# A minibinder for a tetratricopeptide repeat protein

The starting design is an 80-residue helical minibinder, and its target is a tetratricopeptide repeat protein. How it sits is uncertain: the modelling finds no dependable placement on the target, so its contacts cannot be assigned. All structures and binding effects described here are computed, not measured.

Target sequence: MSTMIDNLRAQCGGPRDGALLRFSLGNALSGEGRHAEAVEELRRAVQFDPGYSAAWKLLGKTLVALEDNDAAADAYHHGITAARARGDKQAEKEMTVFLRRLGR

Starting design: SRNEEIARKILEEMEKYSKPLEPIIDKMTEKEKKEYQSGKVMIWVFRPLLEQNIEISESDLKTGLDSLKDLIKIYKRLNQ

Predicted complex (target, then binder):
């Protein structure tokens, strides 16, 4: 896992940098419990692609793990908009439930 | 989904062509080494997406296919 993270980081700023790479790096960091680092990379992922609903969803979940529920709600709202725009009703419904759990 | 099926096949092919290249990296040009490293990273990108059932876009498929093309080209040059 940390070897994978090292190799993903090495590609940042290079020709493979983009929403997919940043999402993958953020996902790996989150899986290791490195939530603050994961948030930074996931924010880069949605900067590359604001329509990346999976990245917004993971960003929200990671922010909940950091107990930043206001930022998490914001991420889920963006994720719902992205999921709706691409017709992904399952992702839209899932994040709506996550928002409800936050009391937002 | 169709994209998930295509992505699984792309991942399988990337692994197939990258595995025999690992012991002969020293025979690659500098350009090929960069392409090989980038292809290995794409394996690490695709595998968790499929394992966690994360939606895979058309642009994700294109990125994976481009990486696979690079791996195949290197493989064919070095293995005849």
């Amino acid at each position: 896992m940390s070897t994978m993270i090292d190799n993903l980081r090495a590609q940042c700023g290079g020709p493979r940098d983009g929403a997919l790479l940043r999402f993958s790096l953020g996902n790996a960091l989150s899986g290791e419990g490195r939530h603050a680092e994961a948030v930074e990379e996931l924010r880069r992922a949605v900067q590359f692609d604001p329509g990346y609903s999976a990245a917004w969803k993971l960003l929200g979940k990671t922010l909940v793990a950091l107990e930043d529920n206001d930022a998490a709600a914001d991420a889920y709202h963006h994720g719902i908009t992205a999921a709706r725009a691409r017709g992904d009703k399952q992702a839209e419904k899932e994040m709506t439930v996550f928002l409800r759990r936050l009391g937002r | 989904s169709r994209n998930e099926e295509i992505a699984r096949k792309i991942l399988e092919e990337m692994e197939k062509y990258s595995k025999p290249l690992e012991p002969i990296i020293d025979k690659m040009t500098e350009k090929e080494k960069k392409e090989y490293q980038s292809g290995k990273v794409m394996i690490w990108v695709f595998r968790p997406l499929l394992e966690q059932n994360i939606e895979i876009s058309e642009s994700d498929l294109k990125t994976g296919l481009d990486s696979l093309k690079d791996l195949i080209k290197i493989y064919k040059r070095l293995n005849q």

Each candidate carries one swap and is compared with the working design, the best-ranked version so far. Target residues are always marked as such; all others belong to the binder.

## Helix 2 and the loop after it

Val41 is a small, branched residue in helix 2, with no known partners in the starting design. How would p.Val41Ile change the binder's engagement with the target?

Result: It weakens predicted engagement, so valine stays. Isoleucine adds only a methylene group, but the placement remains uncertain and no contact explains the loss.

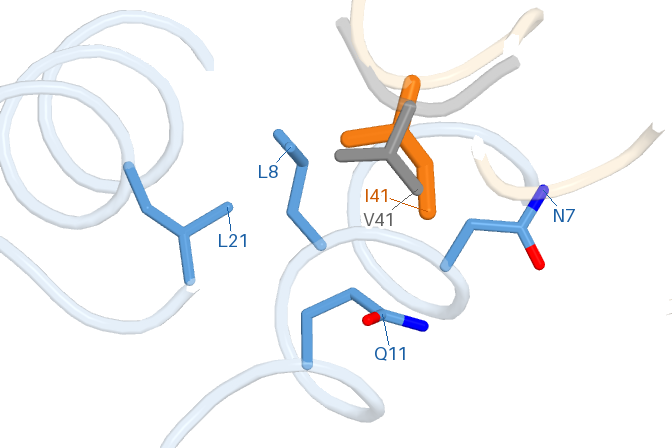
Close-up of p.Val41Ile, with the old side chain in gray, the new one in orange, and target Asn7, Leu8, Gln11 and Leu21 in blue. These views use one predicted model apiece and draw its polar contacts as dashes; some don't hold up in repeat predictions, and the text doesn't count them.

Ser57 lies in the loop between helices 2 and 3, its contacts also unknown. Does p.Ser57Leu do anything to binding at all?

Result: Yes, it is predicted to weaken it, and the swap is dropped. No reliable pose emerges. A loop may accommodate a small polar residue more easily than a greasy one.

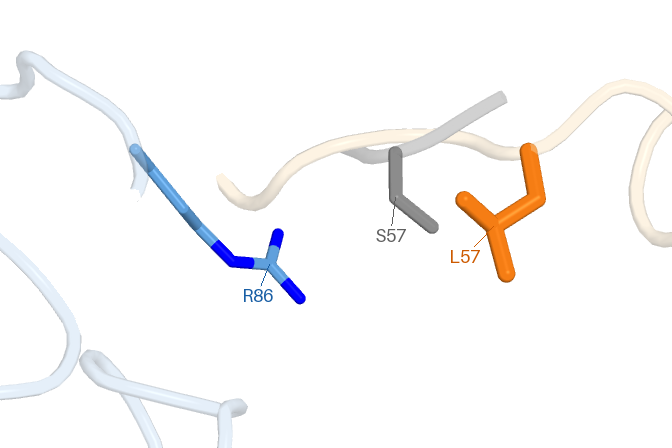
The p.Ser57Leu swap, shown with target Arg86.

Imagine a binder that differs from the working design only by p.Leu49Trp, which replaces a helix 2 leucine of unknown contacts with a large aromatic residue. How would its affinity compare?

Result: Predicted affinity is roughly unchanged, and Leu49 stays. The extra bulk seems tolerated, though it does not settle how the binder sits.

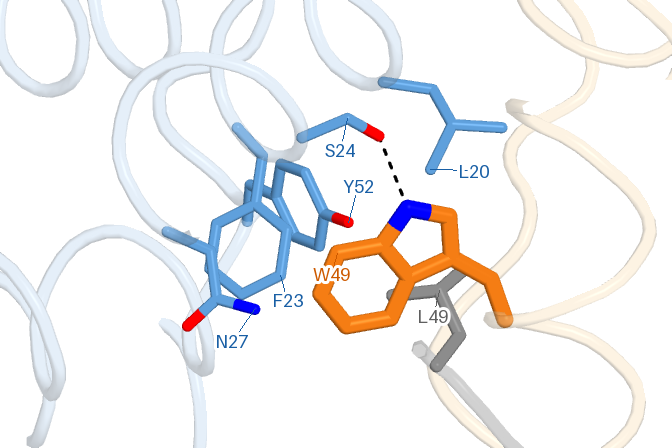
The p.Leu49Trp swap, with target Leu20, Phe23, Ser24, Asn27 and Tyr52.

Val45 sits one turn earlier in helix 2, likewise without assigned partners. How would p.Val45Trp change engagement?

Result: Modelled engagement weakens, and valine is kept. Tryptophan may be too large for this position, although there is no trustworthy pose to confirm crowding.

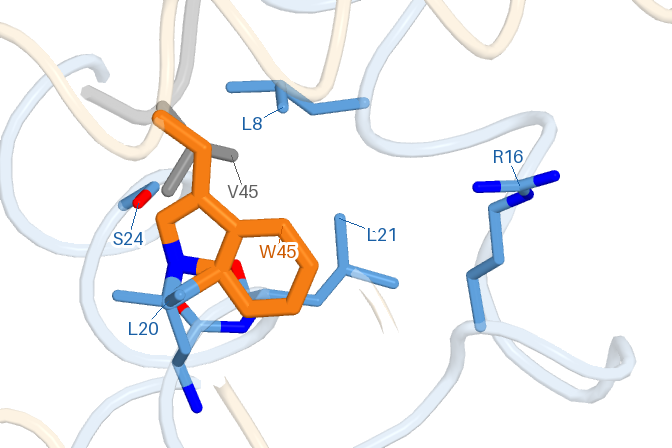
The p.Val45Trp swap, with target Leu8, Arg16, Leu20, Leu21 and Ser24.

Met42 is a long, flexible helix 2 residue whose contacts are unresolved. Does trimming it with p.Met42Ala affect binding?

Result: Yes, computed binding is weaker, so methionine remains. The placement is still unclear. Alanine might remove packing that supports the binder's own fold or its interface.

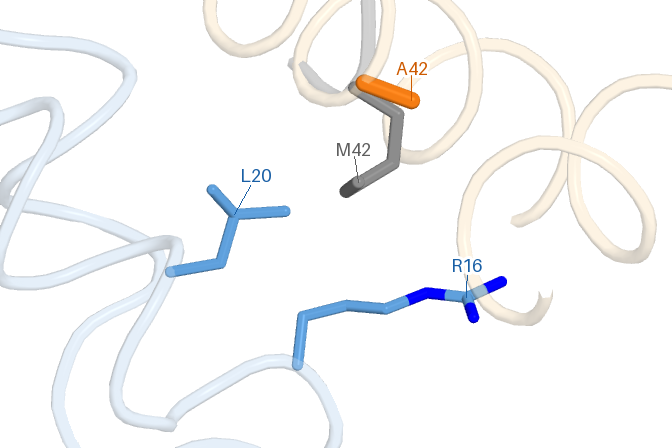
The p.Met42Ala swap, with target Arg16 and Leu20.

Ser38, earlier in helix 2, has no established partner in the working design. Suppose the only change is p.Ser38Asn: how would affinity compare?

Result: Predicted affinity is lower, and serine stays. Asparagine is polar too, but larger, so size may matter here. The pose is too uncertain to say more.

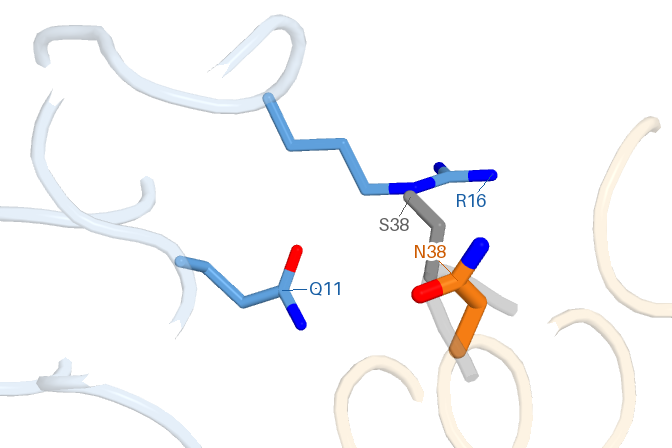
The p.Ser38Asn swap, with target Gln11 and Arg16.

Back at Leu49 in helix 2, whose partners remain unknown, p.Leu49Arg introduces a positive charge. How would that change engagement?

Result: It weakens predicted engagement and is set aside, again without a dependable pose. Since tryptophan is tolerated here, the likelier problem is charge or lost hydrophobic character rather than bulk.

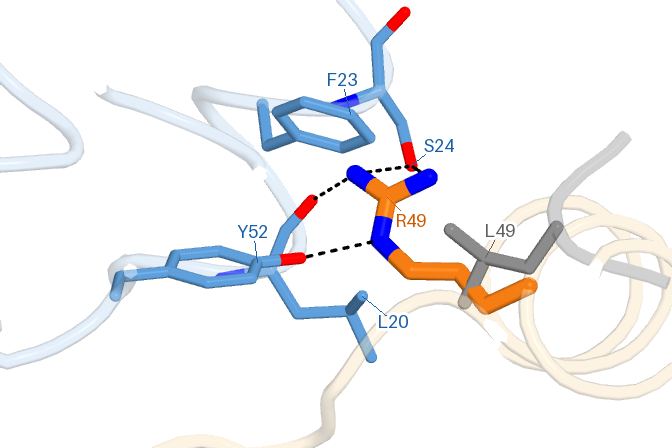
The p.Leu49Arg swap, with target Leu20, Phe23, Ser24 and Tyr52.

Phe46 is an aromatic residue in helix 2 with no assigned target contact. Does p.Phe46Leu make any difference to binding?

Result: Yes, binding is expected to weaken, and phenylalanine is retained. Its ring may fill space that leucine cannot, but the unresolved placement leaves this a guess.

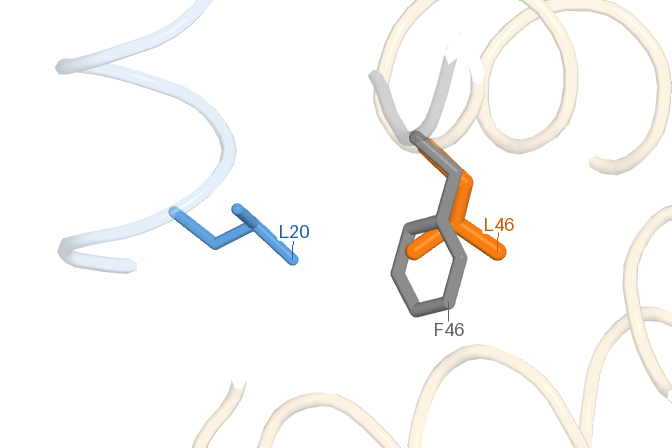
The p.Phe46Leu swap, with target Leu20.

## Helix 3 and the polar contacts around it

Thr63 lies in helix 3, its partners undetermined. Imagine a version with only p.Thr63Val, which exchanges a hydroxyl for a methyl group. How would its affinity compare?

Result: Predicted affinity is higher, and this becomes the working design. The binder now has a well-defined pose, in which Val63 just grazes target Arg16. So light a contact hardly explains the gain; a nonpolar side chain of similar shape may improve local packing or steady the helix.

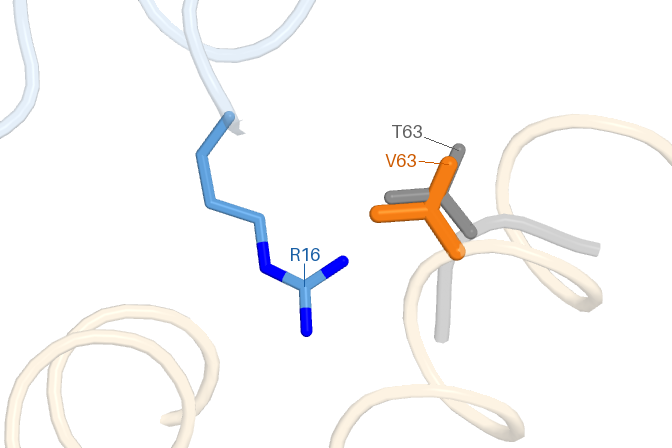
The p.Thr63Val swap, with target Arg16.

In this pose, Asp60 of helix 3 rests against target Leu20. How would p.Asp60Ile change engagement?

Result: It greatly weakens predicted engagement, so the swap is dropped. The binder can no longer be placed reliably. A hydrophobic neighbour does not guarantee that a hydrophobic replacement fits: this position may need some polarity or a different shape.

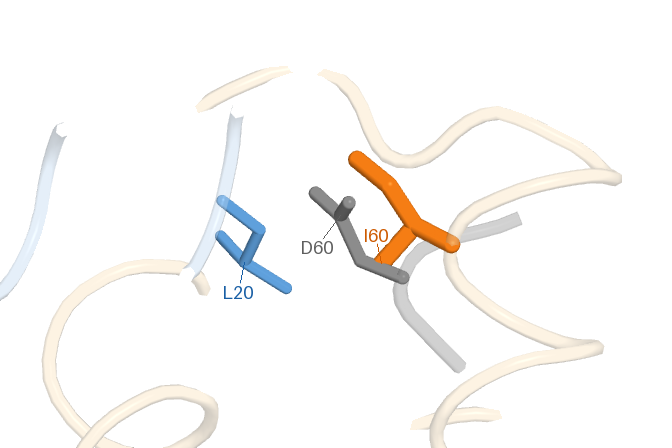
The p.Asp60Ile swap, with target Leu20.

Glu55, in the loop before helix 3, forms a salt bridge with target Arg86 but also lies near the negative charge of target Asp88. Does p.Glu55Thr do anything to binding?

Result: Not really; the prediction is about neutral, and Glu55 stays. Threonine loses the salt bridge and only brushes target Asp88. Removing an attraction and a repulsion together may leave the balance unchanged.

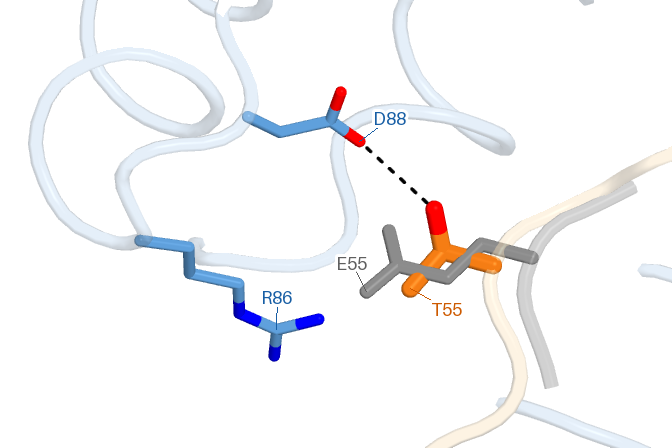
The p.Glu55Thr swap, with target Arg86 and Asp88.

Ser38 of helix 2 now lies against target Arg16 and hydrogen-bonds to it. How would affinity compare in a version differing only by p.Ser38Lys?

Result: Predicted affinity is far lower, and serine is kept. The pose becomes uncertain. Lysine would bring positive charge near the target's arginine, and because neutral asparagine also loses, limited room may contribute.

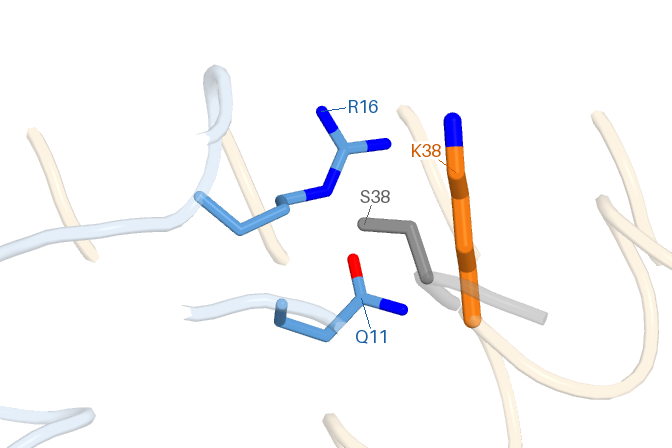
The p.Ser38Lys swap, with target Gln11 and Arg16.

Asp60 in helix 3 still contacts target Leu20. How would p.Asp60His alter engagement?

Result: It greatly strengthens predicted engagement, and His60 joins Val63 in the working design. Histidine keeps the contact with target Leu20 and also reaches target Tyr52. Its flat ring plausibly suits these neighbours while retaining a polarity that isoleucine lacks.

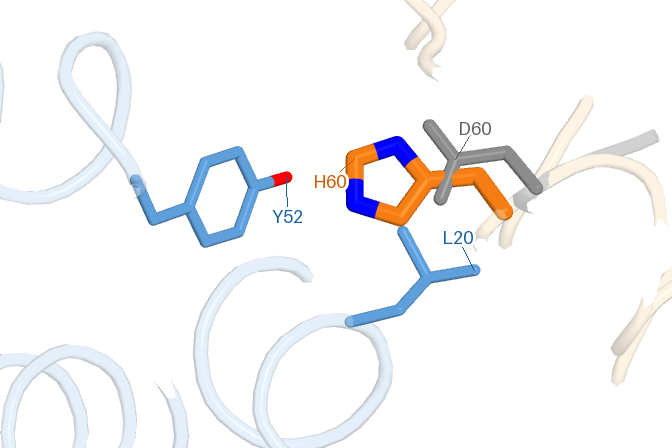
The p.Asp60His swap, with target Leu20 and Tyr52.

## The binding faces of helices 2 and 3

Gln52, at the end of helix 2, hydrogen-bonds to target Asn27. Does p.Gln52His affect binding?

Result: Yes, computed binding is much weaker, so glutamine stays. The candidate has no dependable pose. Histidine can form hydrogen bonds, but its rigid ring probably cannot reproduce the reach and angle of glutamine's amide.

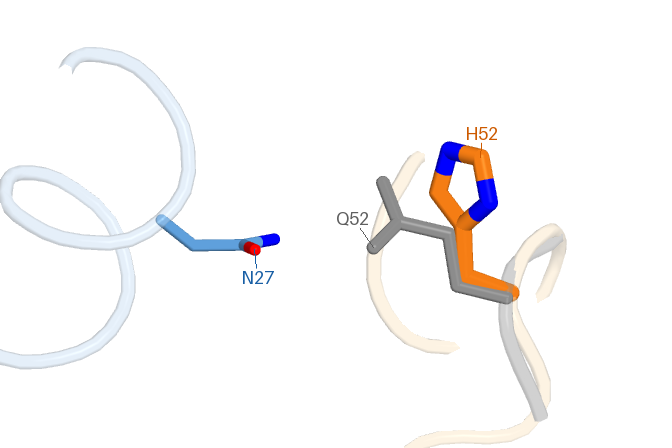
The p.Gln52His variant laid onto the earlier design's pose, with target Asn27.

Trp44 in helix 2 lies against target Met4. Picture the working design with just p.Trp44Val: how would its affinity compare?

Result: Modelled affinity is far lower, and tryptophan remains. Valine touches target Met4 and Leu8, and Leu49 gains a contact with target Leu20, so the contacts alone do not explain the drop. Valine probably buries less surface than the broad indole ring, and it is less favorable in a helix.

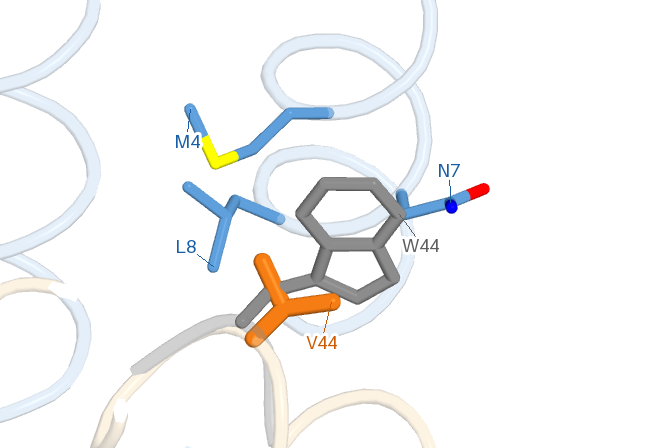
The p.Trp44Val swap, with target Met4, Asn7 and Leu8.

Next along helix 2, Val45 nestles against target Leu20 and Ser24. How would p.Val45Ile change engagement?

Result: It sharply weakens predicted engagement, and valine stays. Isoleucine keeps both contacts and adds target Leu21. Elsewhere, however, Ser38 loses a hydrogen bond to target Gln11, Val41 loses contact with target Asn7, and Asp70 loses a salt bridge with target Arg16. Together with the tryptophan result, this suggests a snug site where added bulk shifts the binder.

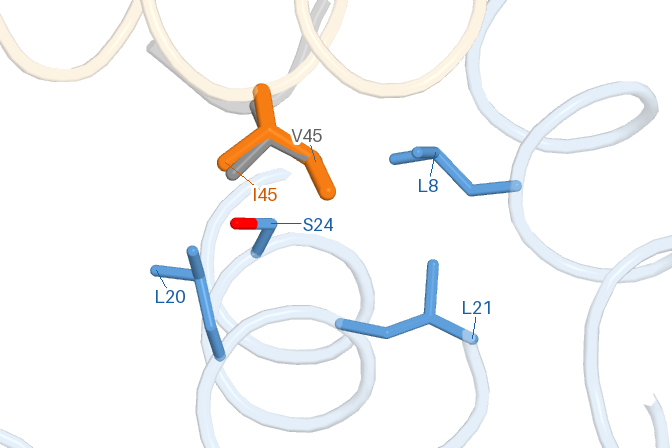
The p.Val45Ile swap, with target Leu8, Leu20, Leu21 and Ser24.

His60 in helix 3 sits against target Leu20 and Tyr52. Does p.His60Leu change binding at all?

Result: Yes, binding is predicted to be far weaker, so histidine is retained. The placement becomes unreliable, as it does with isoleucine here. Both results suggest that a purely aliphatic side chain is a poor match for this position.

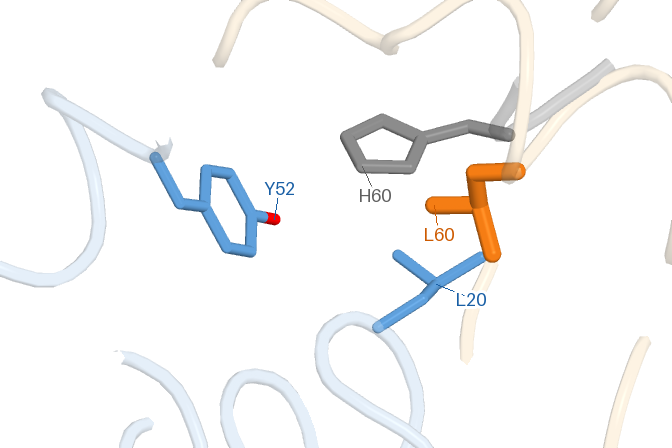
The p.His60Leu variant laid onto the earlier design's pose, with target Leu20 and Tyr52.

Pro48, within helix 2, makes only glancing contact with target Met4 and Asn27. Imagine a version differing only by p.Pro48Thr. How would its affinity compare?

Result: Predicted affinity is far higher, and the swap is carried forward. Threonine itself only skims target Asn27, but Trp44 now meets target Leu8, Leu49 meets target Leu20, and Asp66 gains a backbone hydrogen bond with target Arg16. Proline lacks the backbone NH that helical hydrogen bonding needs, so replacing it may let helix 2 seat itself better.

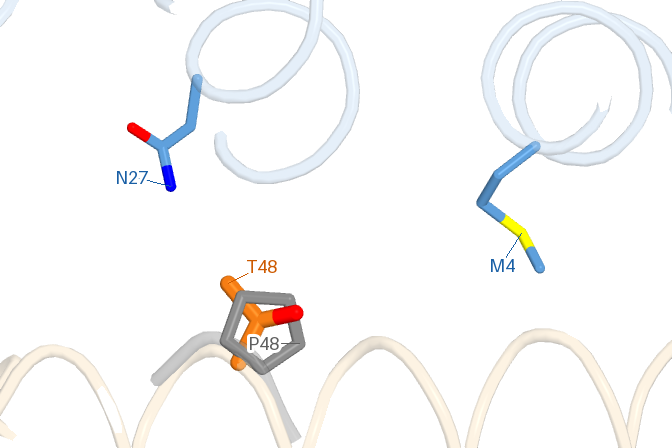
The p.Pro48Thr swap, with target Met4 and Asn27.

## The whole interface

The best design of the series combines p.Thr63Val, p.Asp60His and p.Pro48Thr. It ranks far above the starting design, and its interface is predicted with confidence.

Final design: SRNEEIARKILEEMEKYSKPLEPIIDKMTEKEKKEYQSGKVMIWVFRTLLEQNIEISESHLKVGLDSLKDLIKIYKRLNQ

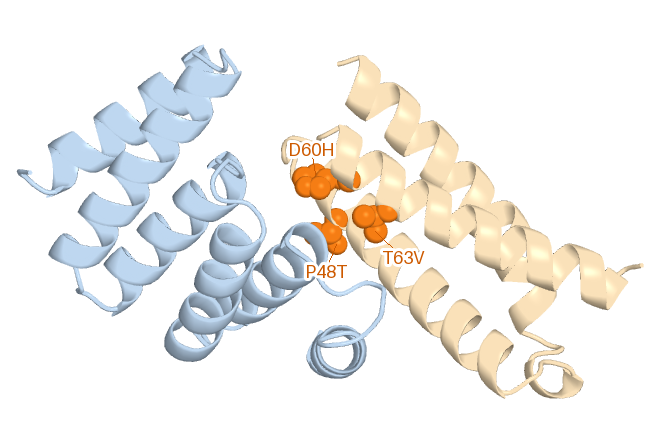
The whole final complex, with the target in pale blue, the binder in pale orange, and side chains that differ from the start as orange spheres.

The predictions favor a largely hydrophobic centre built around target Leu20, which meets Val45 and Leu49 from helix 2 and His60 and Val63 from helix 3. Val45 also touches target Ser24, and His60 reaches target Tyr52. Nearby, Trp44 covers target Met1, Met4 and Leu8, Val41 lies against target Asn7, Leu8 and Gln11, and the loop residue Ile54 rests on target Phe23.

Polar contacts frame this centre. Ser38 hydrogen-bonds to target Gln11, and Gln52 to target Asn27. Target Arg16 is held by a backbone hydrogen bond with Asp66, a hydrogen bond with Ser67 and a salt bridge with Asp70. No swap tests positions 54, 66, 67 or 70, so their roles rest on the modelled structure alone.

For side chains, the predictions favor a small polar residue at 38, compact valines at 41, 45 and 63, a broad aromatic at 44, a flexible amide at 52 and a polar ring at 60. They prefer threonine to proline at 48, accept leucine or tryptophan at 49 and glutamate or threonine at 55, and favor keeping Met42, Phe46 and Ser57. They disfavor extra bulk at 38, 41 and 45, positive charge at 38 and 49, a small residue at 44, and aliphatic side chains at 60. Above all, they favor side chains that let the whole interface fit, since a swap that adds a contact of its own can cost others elsewhere.